# Mutating a minibinder against a MoaD family protein

The target was a MoaD family protein from Eubacteriales.

Target sequence: MIEIRLKTILGIVNLVGGLKEQKVYIEQDARVFDLLEILVLKYGHEFKQKIFDDSMEINRGIAMFINGRNIYALDGLKTKLCLGDEFLIFPPVGGG

Starting binder sequence: MSPEARAILEEALRLLGEADRILREELPKARTPGEADAVLAVPDPKLYRVIQLVDAGEEVLSEEVKDVIVSENSRVNRRYADAVAAQ

All structures and binding outcomes here were computed, and none was tested by experiment.

## Helices 2 and 3

Trial 1 applied A41G, L47K, E58I and R78P to the starting binder. A41 had grazed target R69, L47 had rested on target F65, E58 had formed a salt bridge with target K20, and R78 had shared a backbone hydrogen bond with target R60. The variant was a far poorer predicted binder, with no reliable placement on the target. Proline lacks an amide hydrogen and may have distorted helix 3, though any of the mutations could have contributed.

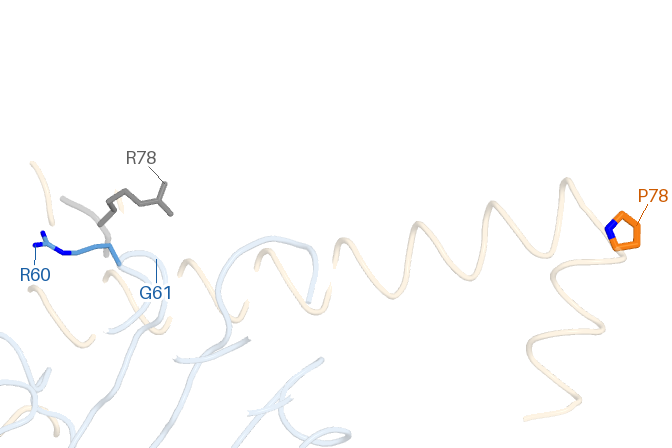
R78P overlaid on the earlier pose near target R60 and G61, with the old side chain gray, the new one orange and target residues blue. These views use one predicted model apiece and draw its polar contacts as dashes; some don't hold up in repeat predictions, and the text doesn't count them.

Trial 2 combined D55Y, V70Y, S71F and S74T. D55 had touched target I9 and paired with target K20, V70 had met target F90, and both serines had reached target V93, S71 only faintly. This set underperformed the starting design by a wide margin in silico. No dependable pose emerged, but three new aromatic rings plausibly crowded the interface while removing a salt bridge.

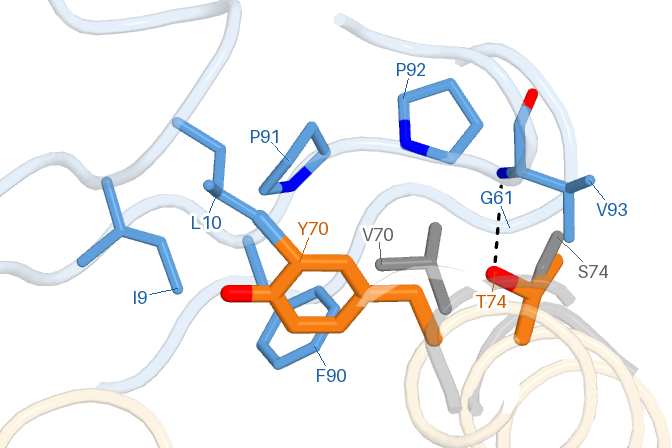
V70Y and S74T beside target I9, L10, G61 and F90 through V93.

Trial 3 introduced L47E, I51L, E58D and A81L. L47 and I51 had shared target F65, with I51 also reaching target I9, L88 and F90. E58 had paired with target K20, and A81 had lain against target Y72. The combination was computed to be strongly unfavorable, and its contacts could not be assigned. One likely cost was placing a carboxylate, which prefers water, against a hydrophobic patch.

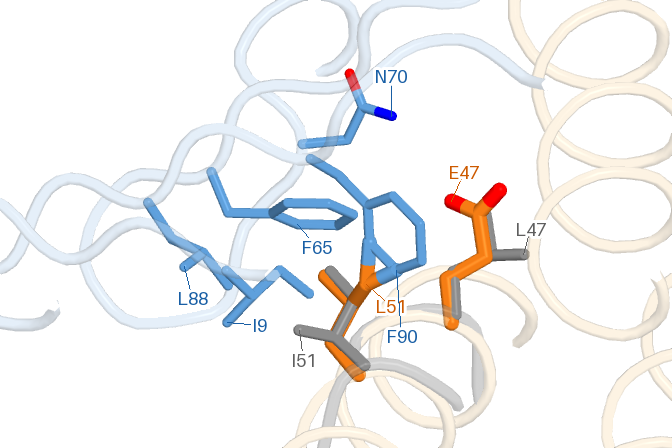
I51L and L47E with target I9, F65, N70, L88 and F90.

In trial 4 the mutations were D44P, V54L, R78M and A81G. D44 had made a salt bridge to target R69 and a hydrogen bond to the backbone of target N70, while the others had touched target L10, R60 and Y72, respectively. Predicted binding was much poorer, so the starting design remained the running best. Without a credible pose the cause was uncertain, although proline and glycine both tend to destabilize helices, and proline cannot replace aspartate's polar bonds.

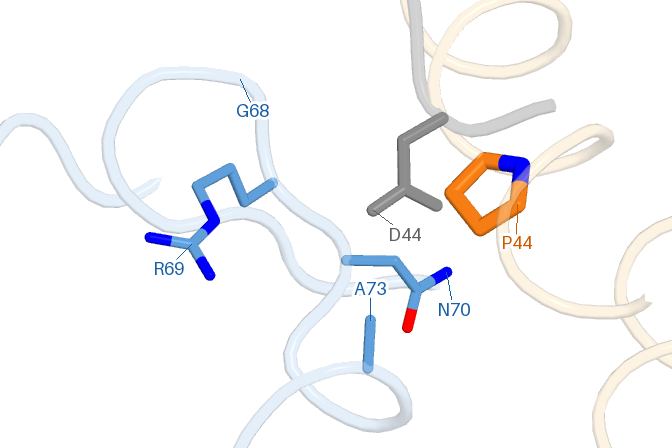
D44P near target G68, R69, N70 and A73.

## Around the target's strands at A63, F65 and F90

Trial 5 paired M1P with N77Q. M1 had made no lasting contact, and N77 had sat against target A63. The pair was predicted to be neutral and was not kept. P1 stayed out of the interface, while Q77 touched target G61, I62, A63 and Y72 and hydrogen-bonded to target N70. A longer side chain had found more neighbors without improving the prediction.

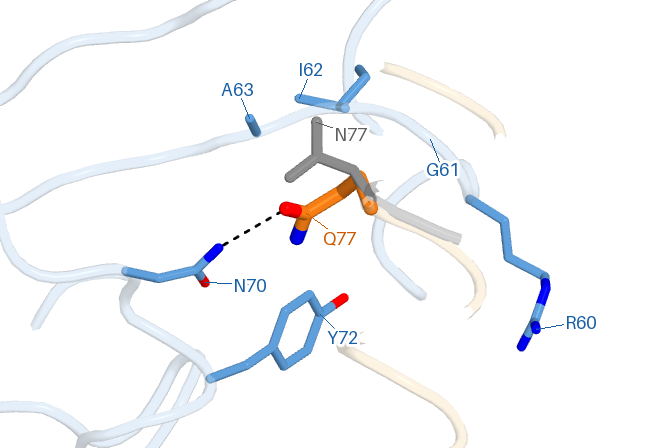
N77Q among target R60, G61, I62, A63, N70 and Y72.

Trial 6 made a single mutation, L16Y, at a helix 1 position that had no steady contact with the target. It greatly outperformed the starting design in silico and became the running best. Y16 itself only brushed target F90. Elsewhere, binder V54, E58 and Y80 gained contacts with target I9, L10 and A73, respectively, while binder I51 lost target I9. So light a direct contact hardly explained the gain, and the larger ring may instead have adjusted how the helices sat on the target.

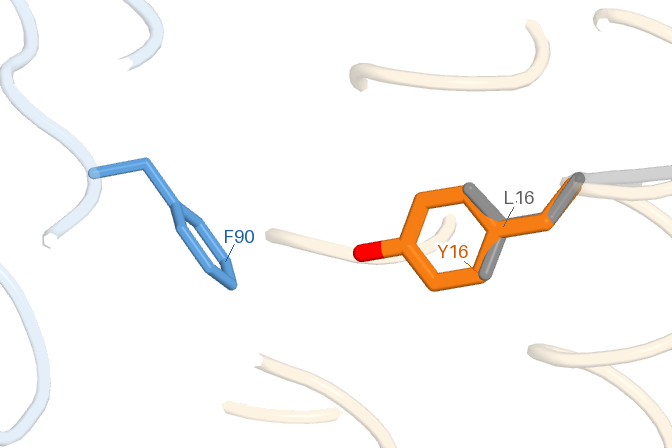
L16Y and target F90.

Trial 7 tested L47F, where the leucine had leaned on target F65. The variant performed about as well as the running best in silico and was set aside. F47 still met target F65, and binder E58 lost its contact with target L10. An aromatic ring apparently offered no advantage over leucine's hydrophobic surface.

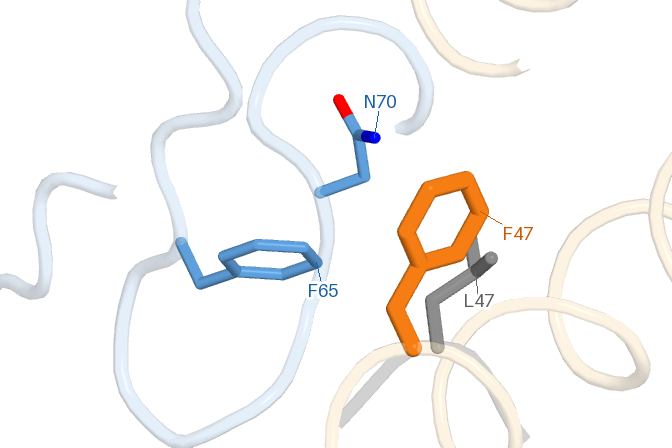
L47F beside target F65 and N70.

Trial 8 brought together N73S and D82A. N73 had touched target F90, and D82 had formed a salt bridge with target R60. The result was a better predicted binder, and both mutations joined L16Y in the running best. S73 kept the contact with target F90, although binder V70 lost its own, and A82 had no steady partner. Serine may have fitted more easily beside the ring, or the salt bridge may have been worth little, but the two effects were not separated.

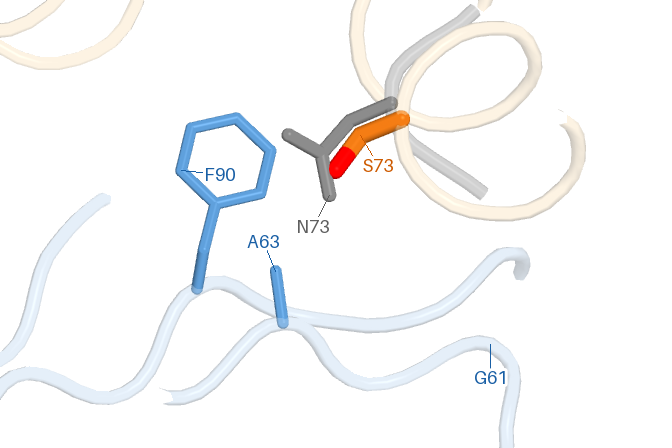
N73S with target G61, A63 and F90.

## Helix 2 and the target's R69 loop

Trial 9 changed helix 2 with L40Y, D44I, D55I and E58D. L40 had touched target A73, D44 had engaged target R69 and N70, and D55 and E58 had paired with target K20 while touching target I9 and L10, respectively. The set was predicted to be highly deleterious and was dropped. No trustworthy pose was found. Replacing two aspartates with isoleucine probably deprived the target's basic residues of useful partners.

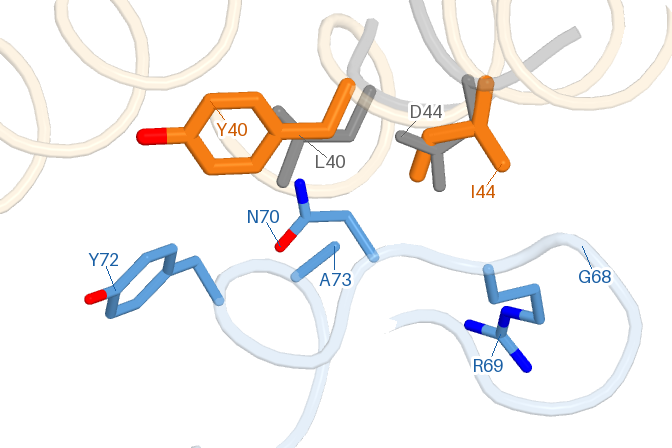
D44I and L40Y near target G68, R69, N70, Y72 and A73.

Trial 10 altered the same helix with D37E, A41R, P43V and Q52E. D37 had formed a salt bridge with target R69, A41 had just reached that arginine, and P43 and Q52 had no stable contacts. The combination was computed to be favorable, and all four were carried forward. E37 kept the salt bridge, R41 lay against target R69 despite their like charges, and V43 and E52 stayed off the target. Removing a proline may have steadied the helix, though no mutation could be credited individually.

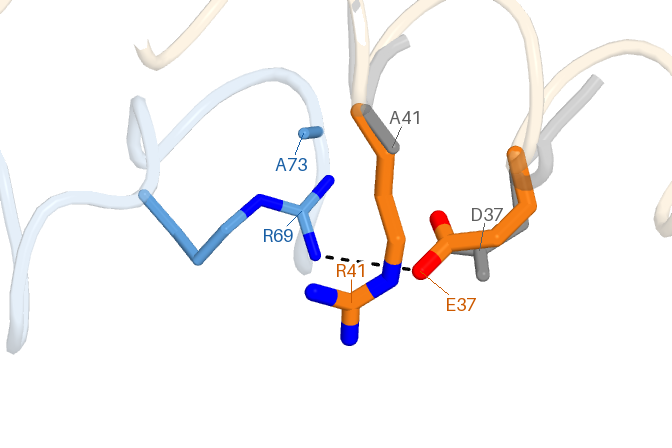
D37E and A41R beside target R69 and A73.

## Helix 3 and the target's arginines, R60 and R69

Trial 11 consisted of K66R and A81Q. K66 had rested on target L10, and A81 on target R60 and Y72. Predicted binding was essentially unchanged, and neither mutation was retained. Both new residues preserved those contacts, and Q81 added hydrogen bonds to the backbone and side chain of target R60. Such bonds compete with water, which may explain the lack of a net gain.

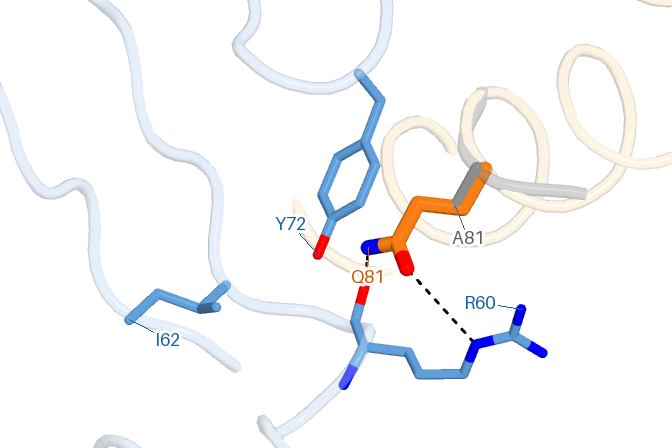
A81Q with target R60, I62 and Y72.

Trial 12 shortened an acidic side chain with E63D, at a binder position lacking any regular target partner. The mutation was computed to be neutral, leaving the running best in place. D63 also made no steady contact, so preserving the charge there presumably changed little.

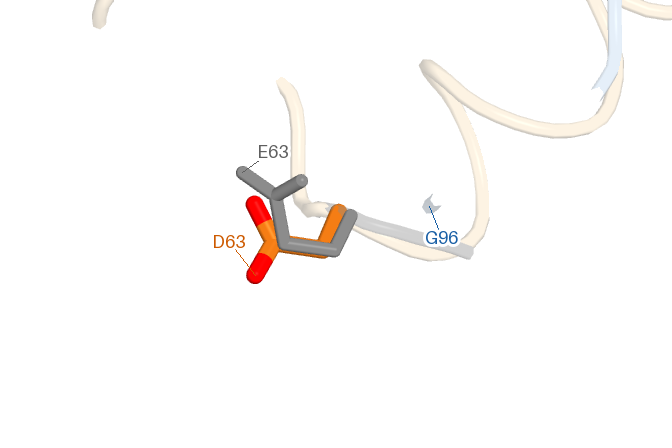
E63D and target G96.

In trial 13, E37M replaced a glutamate that had paired with target R69. The variant roughly matched the running best in silico and was not adopted. M37 only skimmed target R69 and A73. The lost salt bridge therefore seemed dispensable, perhaps because binder D44 still supplied a negative charge to the same arginine.

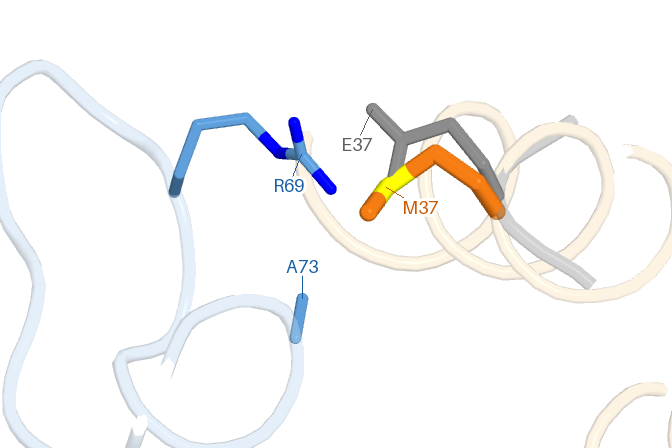
E37M near target R69 and A73.

Trial 14 reversed a charge with R78E. In the running best, R78 had hydrogen-bonded to target N59 and lain along target R60 and G61. The reversal made no appreciable difference to predicted binding, so arginine stayed. E78 lost the hydrogen bond but kept both other contacts, suggesting that the sign of the charge mattered little here.

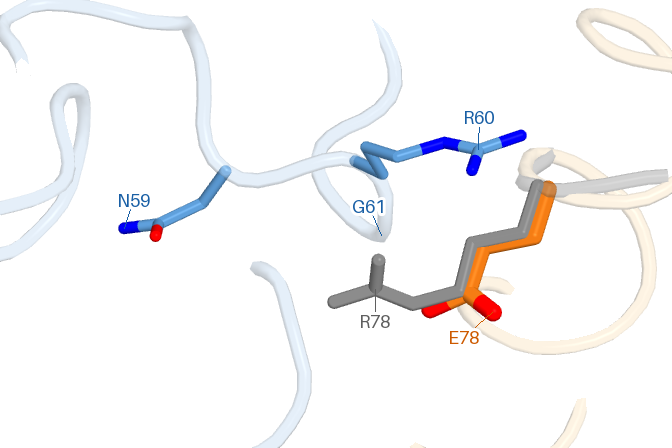
R78E beside target N59, R60 and G61.

Trial 15 combined N77L and A81R. By then N77 touched target A63 and hydrogen-bonded to target N70 and the backbone of target R60 and I62, while A81 met target R60 and Y72. The pair underperformed in silico and was discarded. L77 touched target G61, I62 and A63 without hydrogen bonds, and R81 retained only target Y72. Binder V70 also lost target P91, and binder S74 lost target V93. Leucine's inability to satisfy polar groups was a plausible cause, but so was putting arginine near target R60.

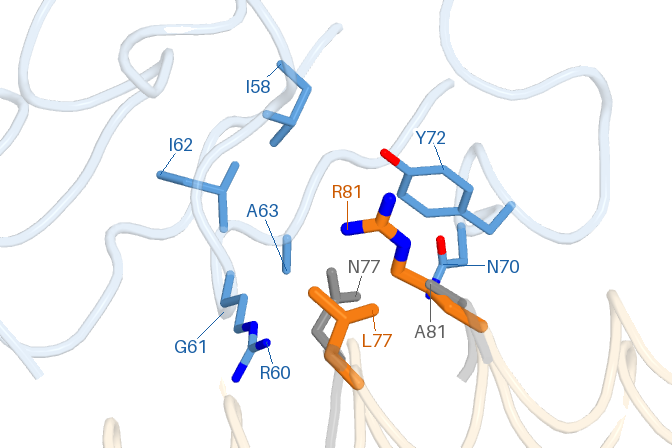
N77L and A81R among target R60 through A63, N70 and Y72.

## The target's E86 to F90 strand and its neighbors

Trial 16 introduced Y48A and I69V. Y48 had covered target F65, G68 and L88 and hydrogen-bonded to target E86, whereas I69 had grazed target F90. Together they were predicted to be neutral, and the running best stood. A48 made no steady contact, V69 still brushed target F90, and binder D44 no longer packed against target N70. The contacts did not explain why losing so much was tolerated.

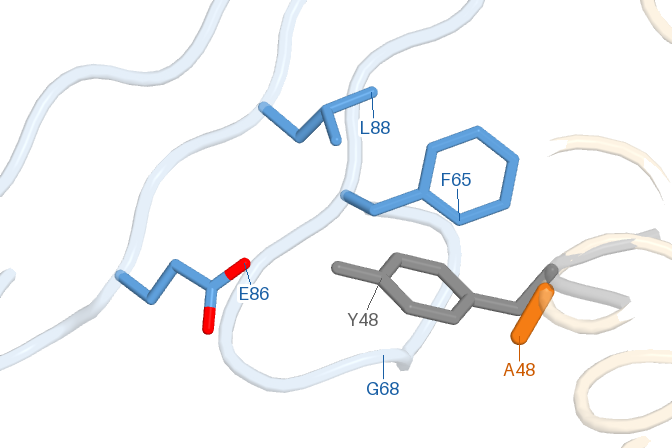
Y48A with target F65, G68, E86 and L88.

Trial 17 applied E37L, Y48R, N77Q and Y80H. E37 had paired with target R69, Y48 and N77 had held the contacts just described, and Y80 had touched target N70, Y72 and A73. This was a much poorer predicted binder, with no reliable pose, and it was rejected. Earlier variants had tolerated methionine at binder position 37 and glutamine at 77. Suspicion thus fell on a charged R48 beside the hydrophobic patch or on the loss of Y80, although neither was isolated.

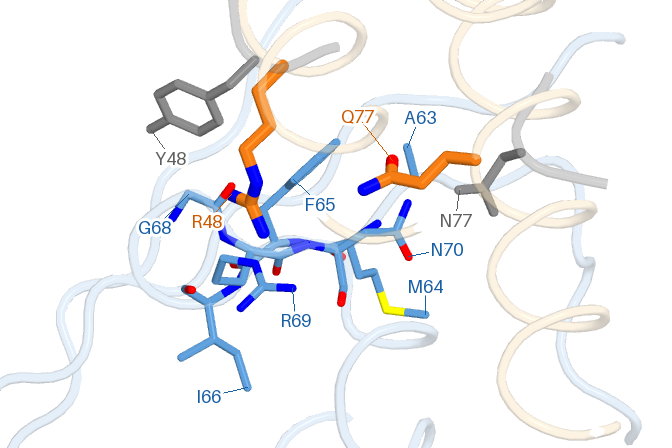
N77Q and Y48R overlaid on the earlier pose, near target A63 through I66 and G68 through N70.

Trial 18 tested V70T, where valine had been in contact with target F90, P91 and P92. It was computed to be about neutral and was not carried forward. T70 retained only target F90. Threonine resembles valine in size and branching, which may have been enough at this site.

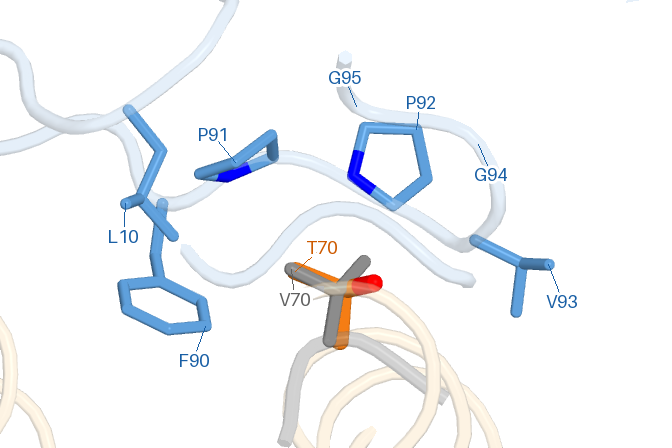
V70T beside target L10 and F90 through G95.

## The interface as a whole

The best design overall came from trial 10 and carried L16Y, D37E, A41R, P43V, Q52E, N73S and D82A. It was a far better predicted binder than the start, with a confidently modelled interface.

Final binder sequence: MSPEARAILEEALRLYGEADRILREELPKARTPGEAEAVLRVVDPKLYRVIELVDAGEEVLSEEVKDVIVSESSRVNRRYAAAVAAQ

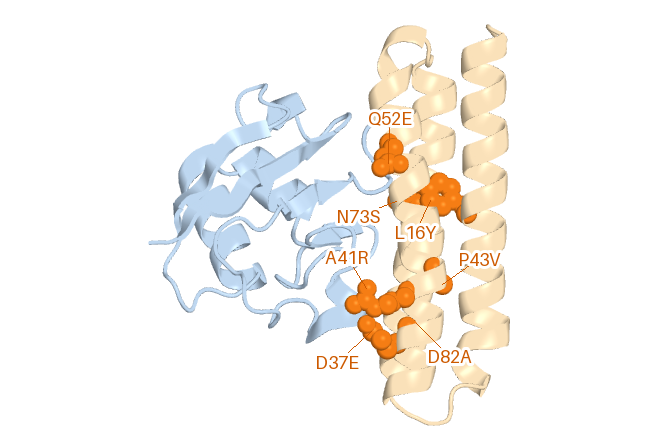
The final complex, with the target pale blue, the binder pale orange and side chains that differ from the start as orange spheres.

The predictions favored a binder that laid hydrophobic side chains across the target's strands: leucine or phenylalanine at 47 against target F65, I51 against target F65, L88 and F90, and V54 beside target I9 and L10. Acidic residues flanked this patch, with binder D44 facing target R69 and binder D55 and E58 facing target K20. Apart from 47, these positions changed only in groups, so their individual importance remained an inference.

Along helix 3, the favored design placed a small serine at 73 beside target F90, a hydrogen-bonding amide at 77 near target N70, and Y80, A81 and V84 around target Y72. Tyrosine at binder position 16 gave the only predicted gain traceable to one mutation, despite scarcely reaching the target. Binder positions 37, 63, 70 and 78 each tolerated a single substitution, and extra contacts alone did not ensure improvement.

The predictions argued against combinations that put proline into the contacting helices, brought charge onto the hydrophobic patch, stripped several acidic partners from the target's basic residues, crowded the target's F90 to V93 stretch with large rings, or replaced the binder's amide at 77 with a nonpolar side chain.